The target was a bacterial protein containing a DUF4248 domain. Its binding site combined helical surfaces, bearing both aromatic and charged side chains, with a neighbouring loop and the acidic C-terminal tail.

Target sequence: MEDEPVFRIRTYRKKELAHLYCPDITERCAIRTLTHWIKLNKELYAALLHTGYTPRARTFVPKQVSIIVRYLDEP

Starting binder sequence: QSPEDREEGRQLLGWFYRLVDRTRRIDPEAGREVKRRGEALLIASGYSLPALFYVARQARLALKAAERAAREAAAQ

Modelled complex:
Amino acid sequence: MEDEPVFRIRTYRKKELAHLYCPDITERCAIRTLTHWIKLNKELYAALLHTGYTPRARTFVPKQVSIIVRYLDEP
Amino acid sequence: QSPEDREEGRQLLGWFYRLVDRTRRIDPEAGREVKRRGEALLIASGYSLPALFYVARQARLALKAAERAAREAAAQ
């Protein structure tokens, strides 16, 4: 039996993906942390903006999730 | 500085040290190294939020690497 959950590329709510990256802090702090990690990585941020991403987005579509994982690794 | 920024800083700093401690329990050398590098950057930055975001990420990566190595060793 696998002990480690399998991360999958799919649509995620921002709060959902933030929790996966940052499980030991509050949801608000996790969302702010993920947002900062994205903005800090200029190549990642530019790639996301090209897809139509805005900082106010509440959802990441599969393409956006794959881009995030490419630069930040899996959660 | 906003109340939310102060709260976030407290959470990130606490989370950094919890990640360091968990890493140290699995791989003492990895835990000491991530603590040393993280604290040096935090001190140099005056414990800025950008530095806190960065060291939290680095500590999480160190923990994930230590957990992966321990799992692989147990499977052999």

The 76-residue minibinder faced this site with its first and third helices. Structures were computed rather than measured, as was each verdict on whether binding rose, fell or held steady. Every step made replacements in the binder and was compared with the best variant so far, the working design.

The first step, Phe53Ile, replaced a third-helix ring that lay against the target's Thr33 and His36. Predicted binding was stronger, and the replacement was kept. Isoleucine touched target His36, Trp37 and Leu40 while preserving its backbone hydrogen bond to Trp37, suggesting that a branched aliphatic group fitted this surface better.

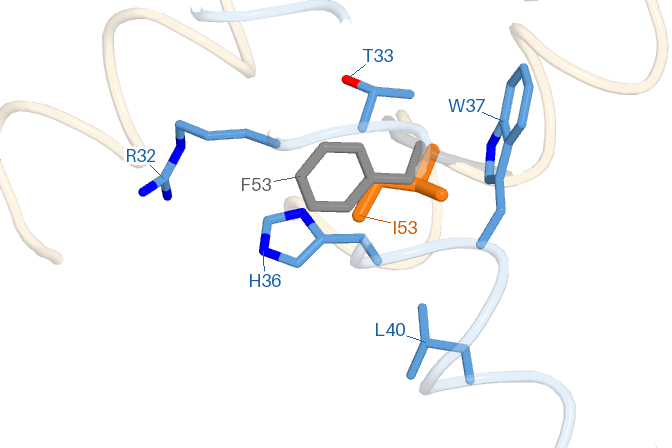
Phe53Ile, with the old side chain in gray, the new in orange, and target residues including His36, Trp37 and Leu40 in blue. Here and below, any dashes link polar atoms that lie close in one sampled model; some don't hold up in repeat predictions, and the text doesn't count them.

Leu61Asp altered a third-helix residue that grazed target Leu72 and Asp73. The prediction hardly moved, and leucine stayed. Aspartate found no lasting partner, consistent with a peripheral position.

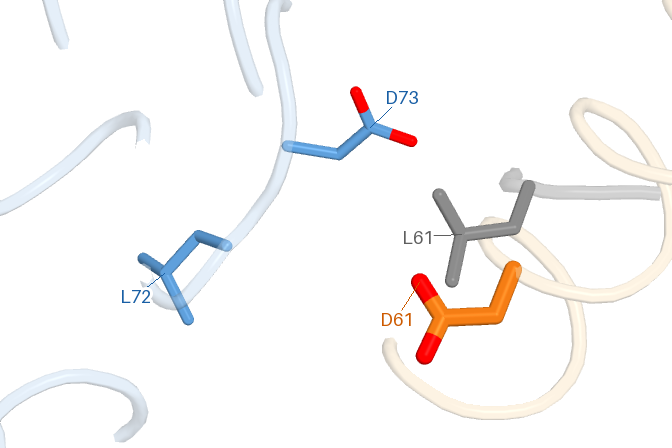
Leu61Asp beside target Leu72 and Asp73.

In the first helix, Glu7Lys reversed the charge of a residue only marginally in contact with target Cys29. The variant scored far below the working design. Lysine made no stable contact, and the binder's Glu8 lost hydrogen bonds to target Thr33 and His36. Added positive charge may have been unfavorable near this arginine-bearing part of the target.

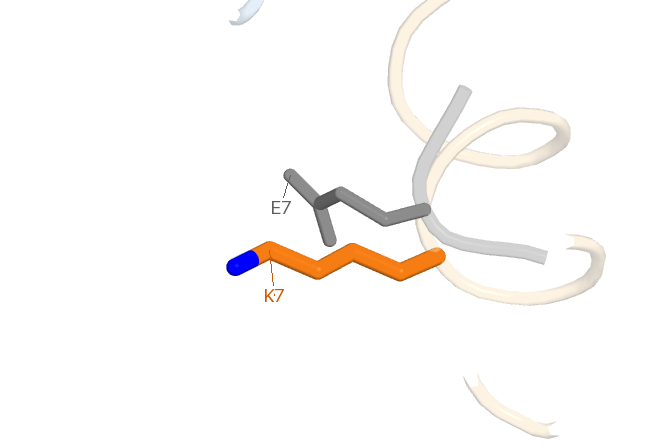
Glu7Lys, with the earlier binder superposed on the new pose and no target residue near enough to draw.

Leu49Met changed a third-helix side chain that brushed target His36. A large predicted loss followed. Methionine settled against target Arg32, while the binder's Glu8 lost its packing there, so the longer side chain may have competed for that arginine.

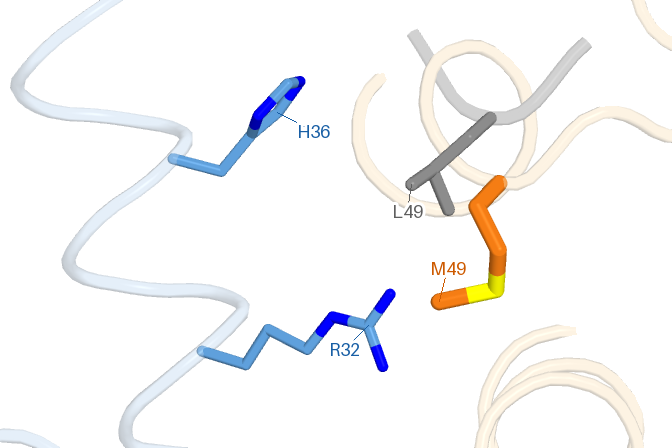
Leu49Met near target Arg32 and His36.

Arg24Met replaced a first-helix residue with no persistent target contact. It came out far behind in the prediction. Methionine was equally unengaged, and the small contact losses elsewhere did not explain the result.

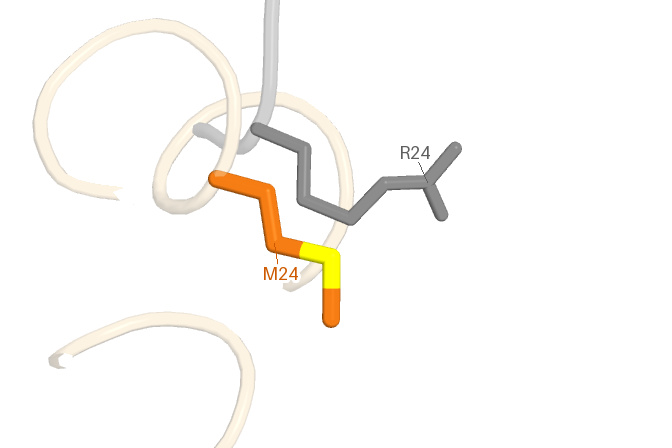
Arg24Met, with no target residue within drawing range.

Trp15Met removed a bulky first-helix ring that spanned the target loop from Cys22 to Ile25 and reached Trp37. The predicted gain was large, and Met15 entered the working design. It retained contact with target Cys22 and Trp37, while the binder's Arg60 gained packing against Tyr21 and Trp37. A slimmer, flexible hydrophobic group probably let the neighbouring helix seat better.

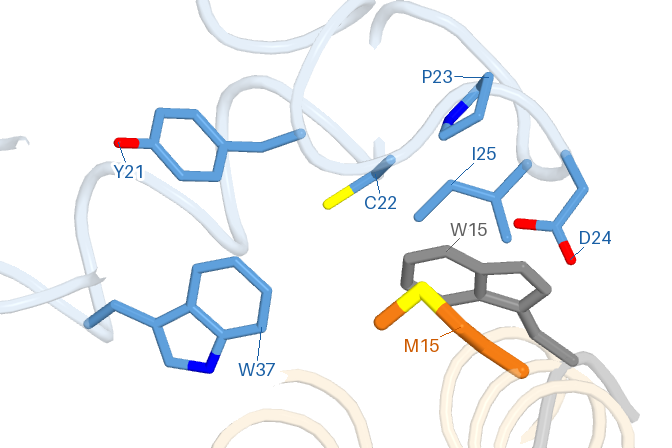
Trp15Met against target Cys22, Asp24, Ile25 and Trp37.

Met15Glu then placed a charge where methionine met target Cys22 and Trp37. Predicted binding was far weaker, and no reliable bound arrangement emerged. The likely cause was the cost of stripping water from a carboxylate in a largely nonpolar setting.

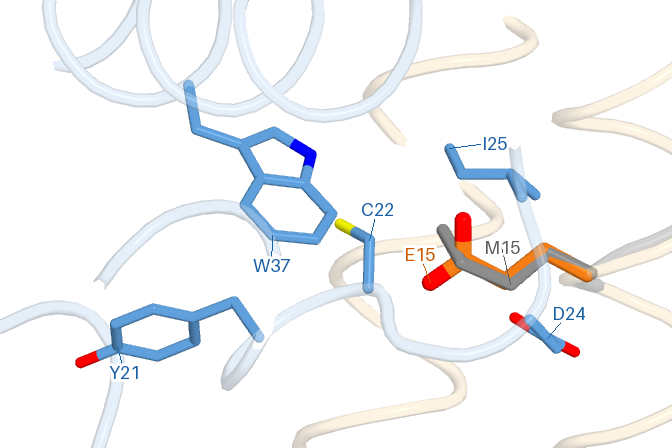
Met15Glu, superposed on the earlier pose, near target Cys22 and Trp37.

Arg60His changed the third-helix residue that rested on target Tyr21 and Trp37 and hydrogen-bonded to the backbone of Leu72 and Glu74. It was predicted to be harmless but was not adopted. Histidine kept the aromatic contacts and the Leu72 bond and added packing on target Pro75, apparently covering much of arginine's role.

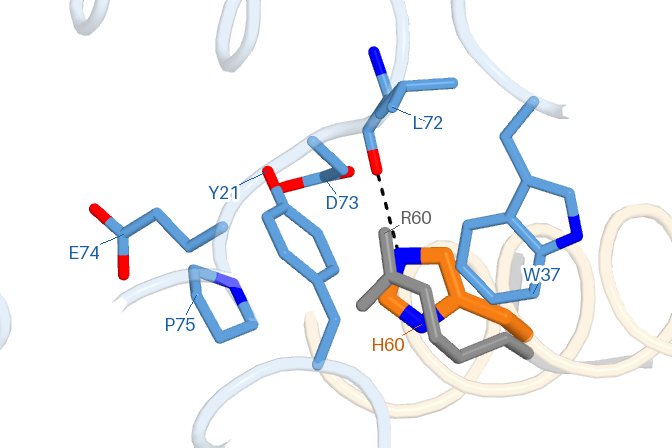
Arg60His among target Tyr21, Trp37, Leu72 and Pro75.

Arg18Tyr replaced the first-helix arginine that formed a salt bridge with target Asp24. The variant fell far behind in the prediction and could not be placed on the target with confidence. Loss of the charge pair, poor accommodation of a rigid ring, or both may have been responsible.

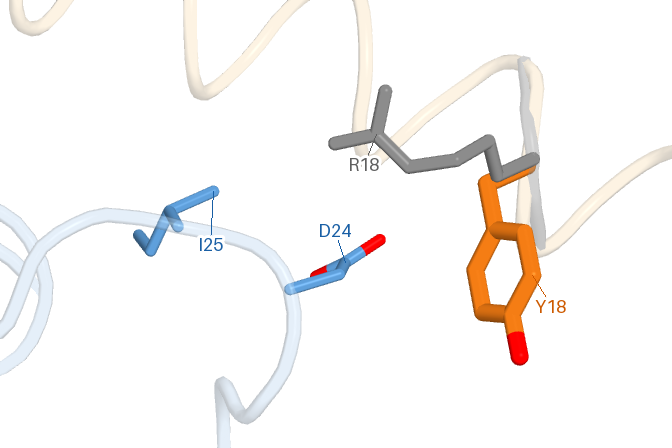
Arg18Tyr, superposed on the earlier pose, beside target Asp24 and Ile25.

Glu4Gln neutralized a first-helix residue that only skimmed target Arg32. The replacement was predicted to be harmful. Glutamine hydrogen-bonded to target Arg28, but the binder's Glu8 lost its bonds to Thr33 and His36, and its Ile53 left Leu40. Those losses had been tolerated with Arg60His, so the contacts offered no clear explanation.

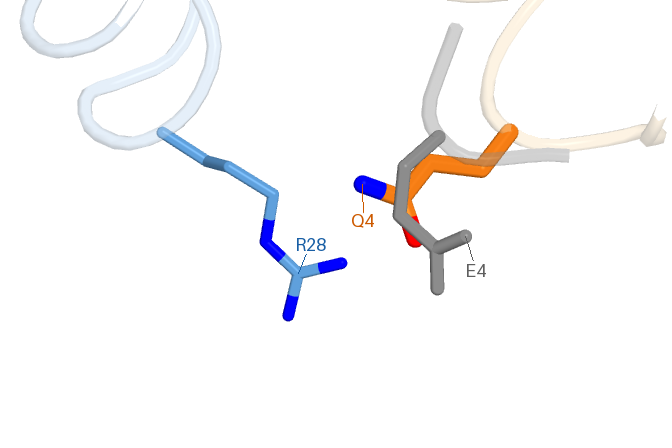
Glu4Gln near target Arg28, with the earlier binder superposed on the new pose.

Arg18Glu/Arg57Tyr changed both the partner of target Asp24 and a third-helix arginine that touched target Trp37 and Leu72 and bonded to the Tyr71 backbone. The pair scored level with the working design and was set aside. Glu18 had no steady partner, whereas Tyr57 lay against target Trp37, Leu40 and Leu72 and hydrogen-bonded to Asn41. A gain at one position may have offset a loss at the other, but neither replacement was tested alone.

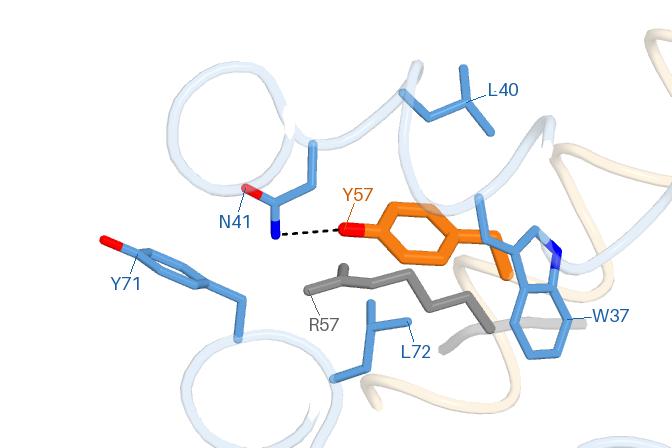
Arg57Tyr among target Trp37, Leu40, Asn41 and Leu72.

Glu4Arg/Leu49Met altered residues that both lightly touched target Arg32, with Leu49 also brushing His36. Predicted binding was weaker. Arg4 sat close to the like-charged target Arg28, and Met49 again leaned on Arg32. Repulsion was plausible, although Leu49Met alone had already produced a large predicted loss in an earlier design.

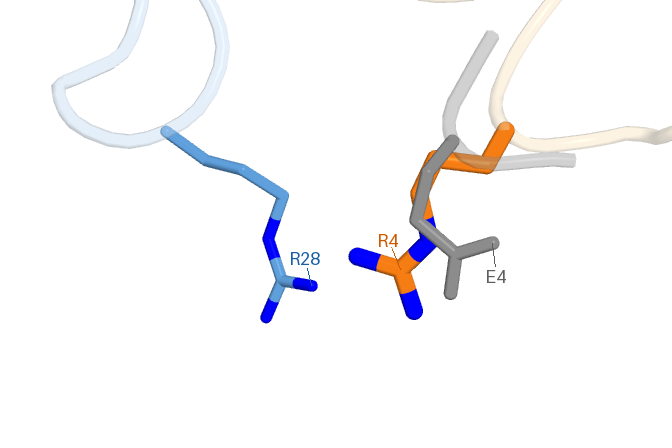
Glu4Arg near target Arg28, with the earlier binder superposed on the new pose.

Arg57Leu/Arg60Trp replaced the arginines that contacted target Trp37 and bonded to backbone near the target's C terminus. This variant came out ahead in the prediction and became the working design. Leu57 covered target Trp37 and Leu40, while Trp60 met Tyr21, Trp37, Glu74 and Pro75 and kept the Leu72 backbone bond. Better hydrophobic coverage was a likely reason, though the credit belonged to the pair.

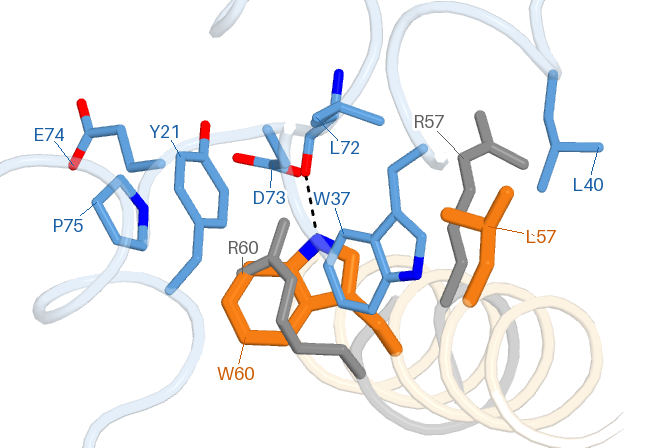
Arg57Leu/Arg60Trp against target Tyr21, Trp37, Leu40 and Leu72 through Pro75.

Trp60Tyr exchanged the ring lying between the target's aromatic residues and its tail. Predicted binding was essentially unchanged, and tryptophan remained. Tyrosine contacted target Tyr21, Trp37 and Leu72 and bonded to the Leu72 and Glu74 backbone, suggesting that either hydrogen-bonding ring could serve.

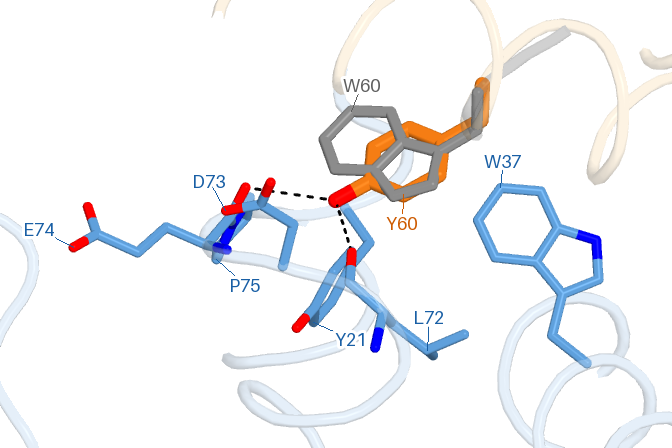
Trp60Tyr among target Tyr21, Trp37, Leu72 and Glu74.

Ile53Val shortened a side chain that now rested on target Arg32 and His36. The two designs scored alike, so isoleucine was retained. Valine lost that packing but kept its backbone bond to target Trp37, implying that the extra carbon contributed little.

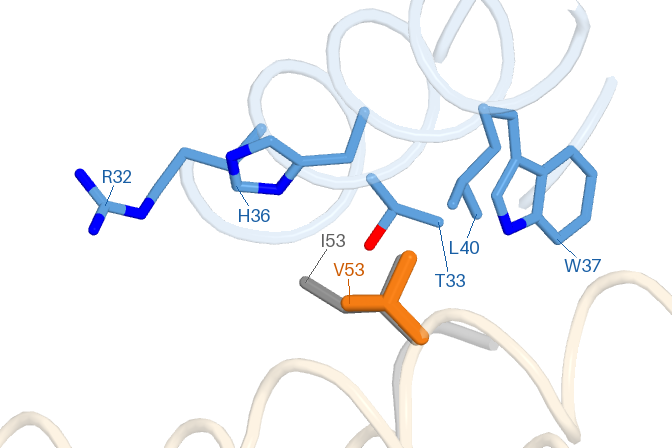
Ile53Val near target Arg32, His36 and Trp37.

Arg68Ser replaced a third-helix residue that formed a salt bridge with target Asp73. There was neither a predicted gain nor a loss, and arginine stayed. Serine made no lasting contact; the bridge was probably worth little, as is common at solvent-exposed edges.

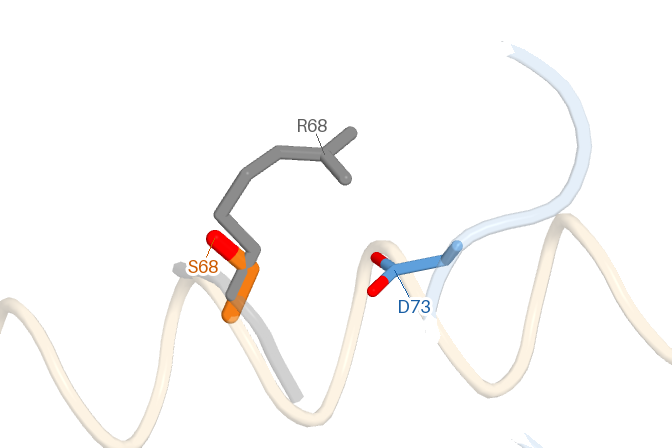
Arg68Ser beside target Asp73.

Glu4Gln was tried again, now with the glutamate in a salt bridge to target Arg28. This time it was predicted to be harmless, though it was not carried forward. Glutamine still lay against Arg28, and the contrast with the earlier step suggested that its effect depended on the surrounding design.

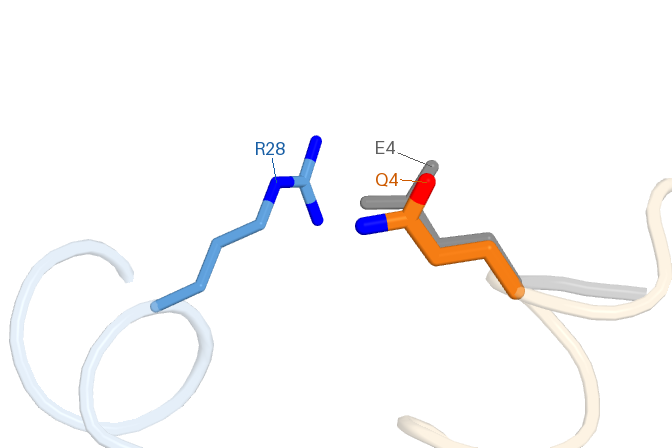
Glu4Gln beside target Arg28.

The best design overall carried Trp15Met/Phe53Ile/Arg57Leu/Arg60Trp. It scored far above the starting binder, and its interface was predicted with confidence.

Final binder sequence: QSPEDREEGRQLLGMFYRLVDRTRRIDPEAGREVKRRGEALLIASGYSLPALIYVALQAWLALKAAERAAREAAAQ

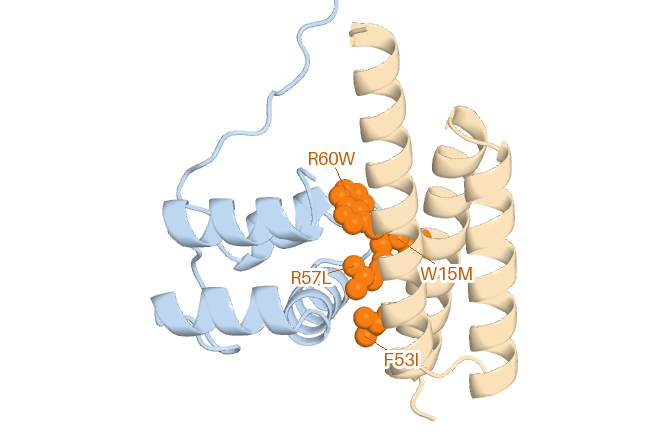
The final complex, with the target in pale blue, the binder in pale orange, and side chains differing from the start as orange spheres.

Taken together, the predictions favored a binder that covered the target's Tyr21, Cys22, Trp37 and Leu40 with well-fitted hydrophobic groups. Binder position 15 did best with flexible methionine, and position 53 with a branched aliphatic residue, isoleucine or valine. Leucine at 57 was favored together with tryptophan or tyrosine at 60, where every side chain tried could hydrogen-bond to the target's Leu72 backbone. Around this core, the best design placed Glu4 and Glu8 against the target's Arg28 and Arg32 region, Gln11 against target Thr26, and Arg18 against target Asp24. Binder positions 61 and 68 tolerated the replacements tried.

The predictions disfavored glutamate at binder position 15, tyrosine at 18, methionine at 49 and lysine at 7, with arginine at 4 also suspect. They likewise disfavored methionine at 24, showing that a position without target contacts was not necessarily free to change.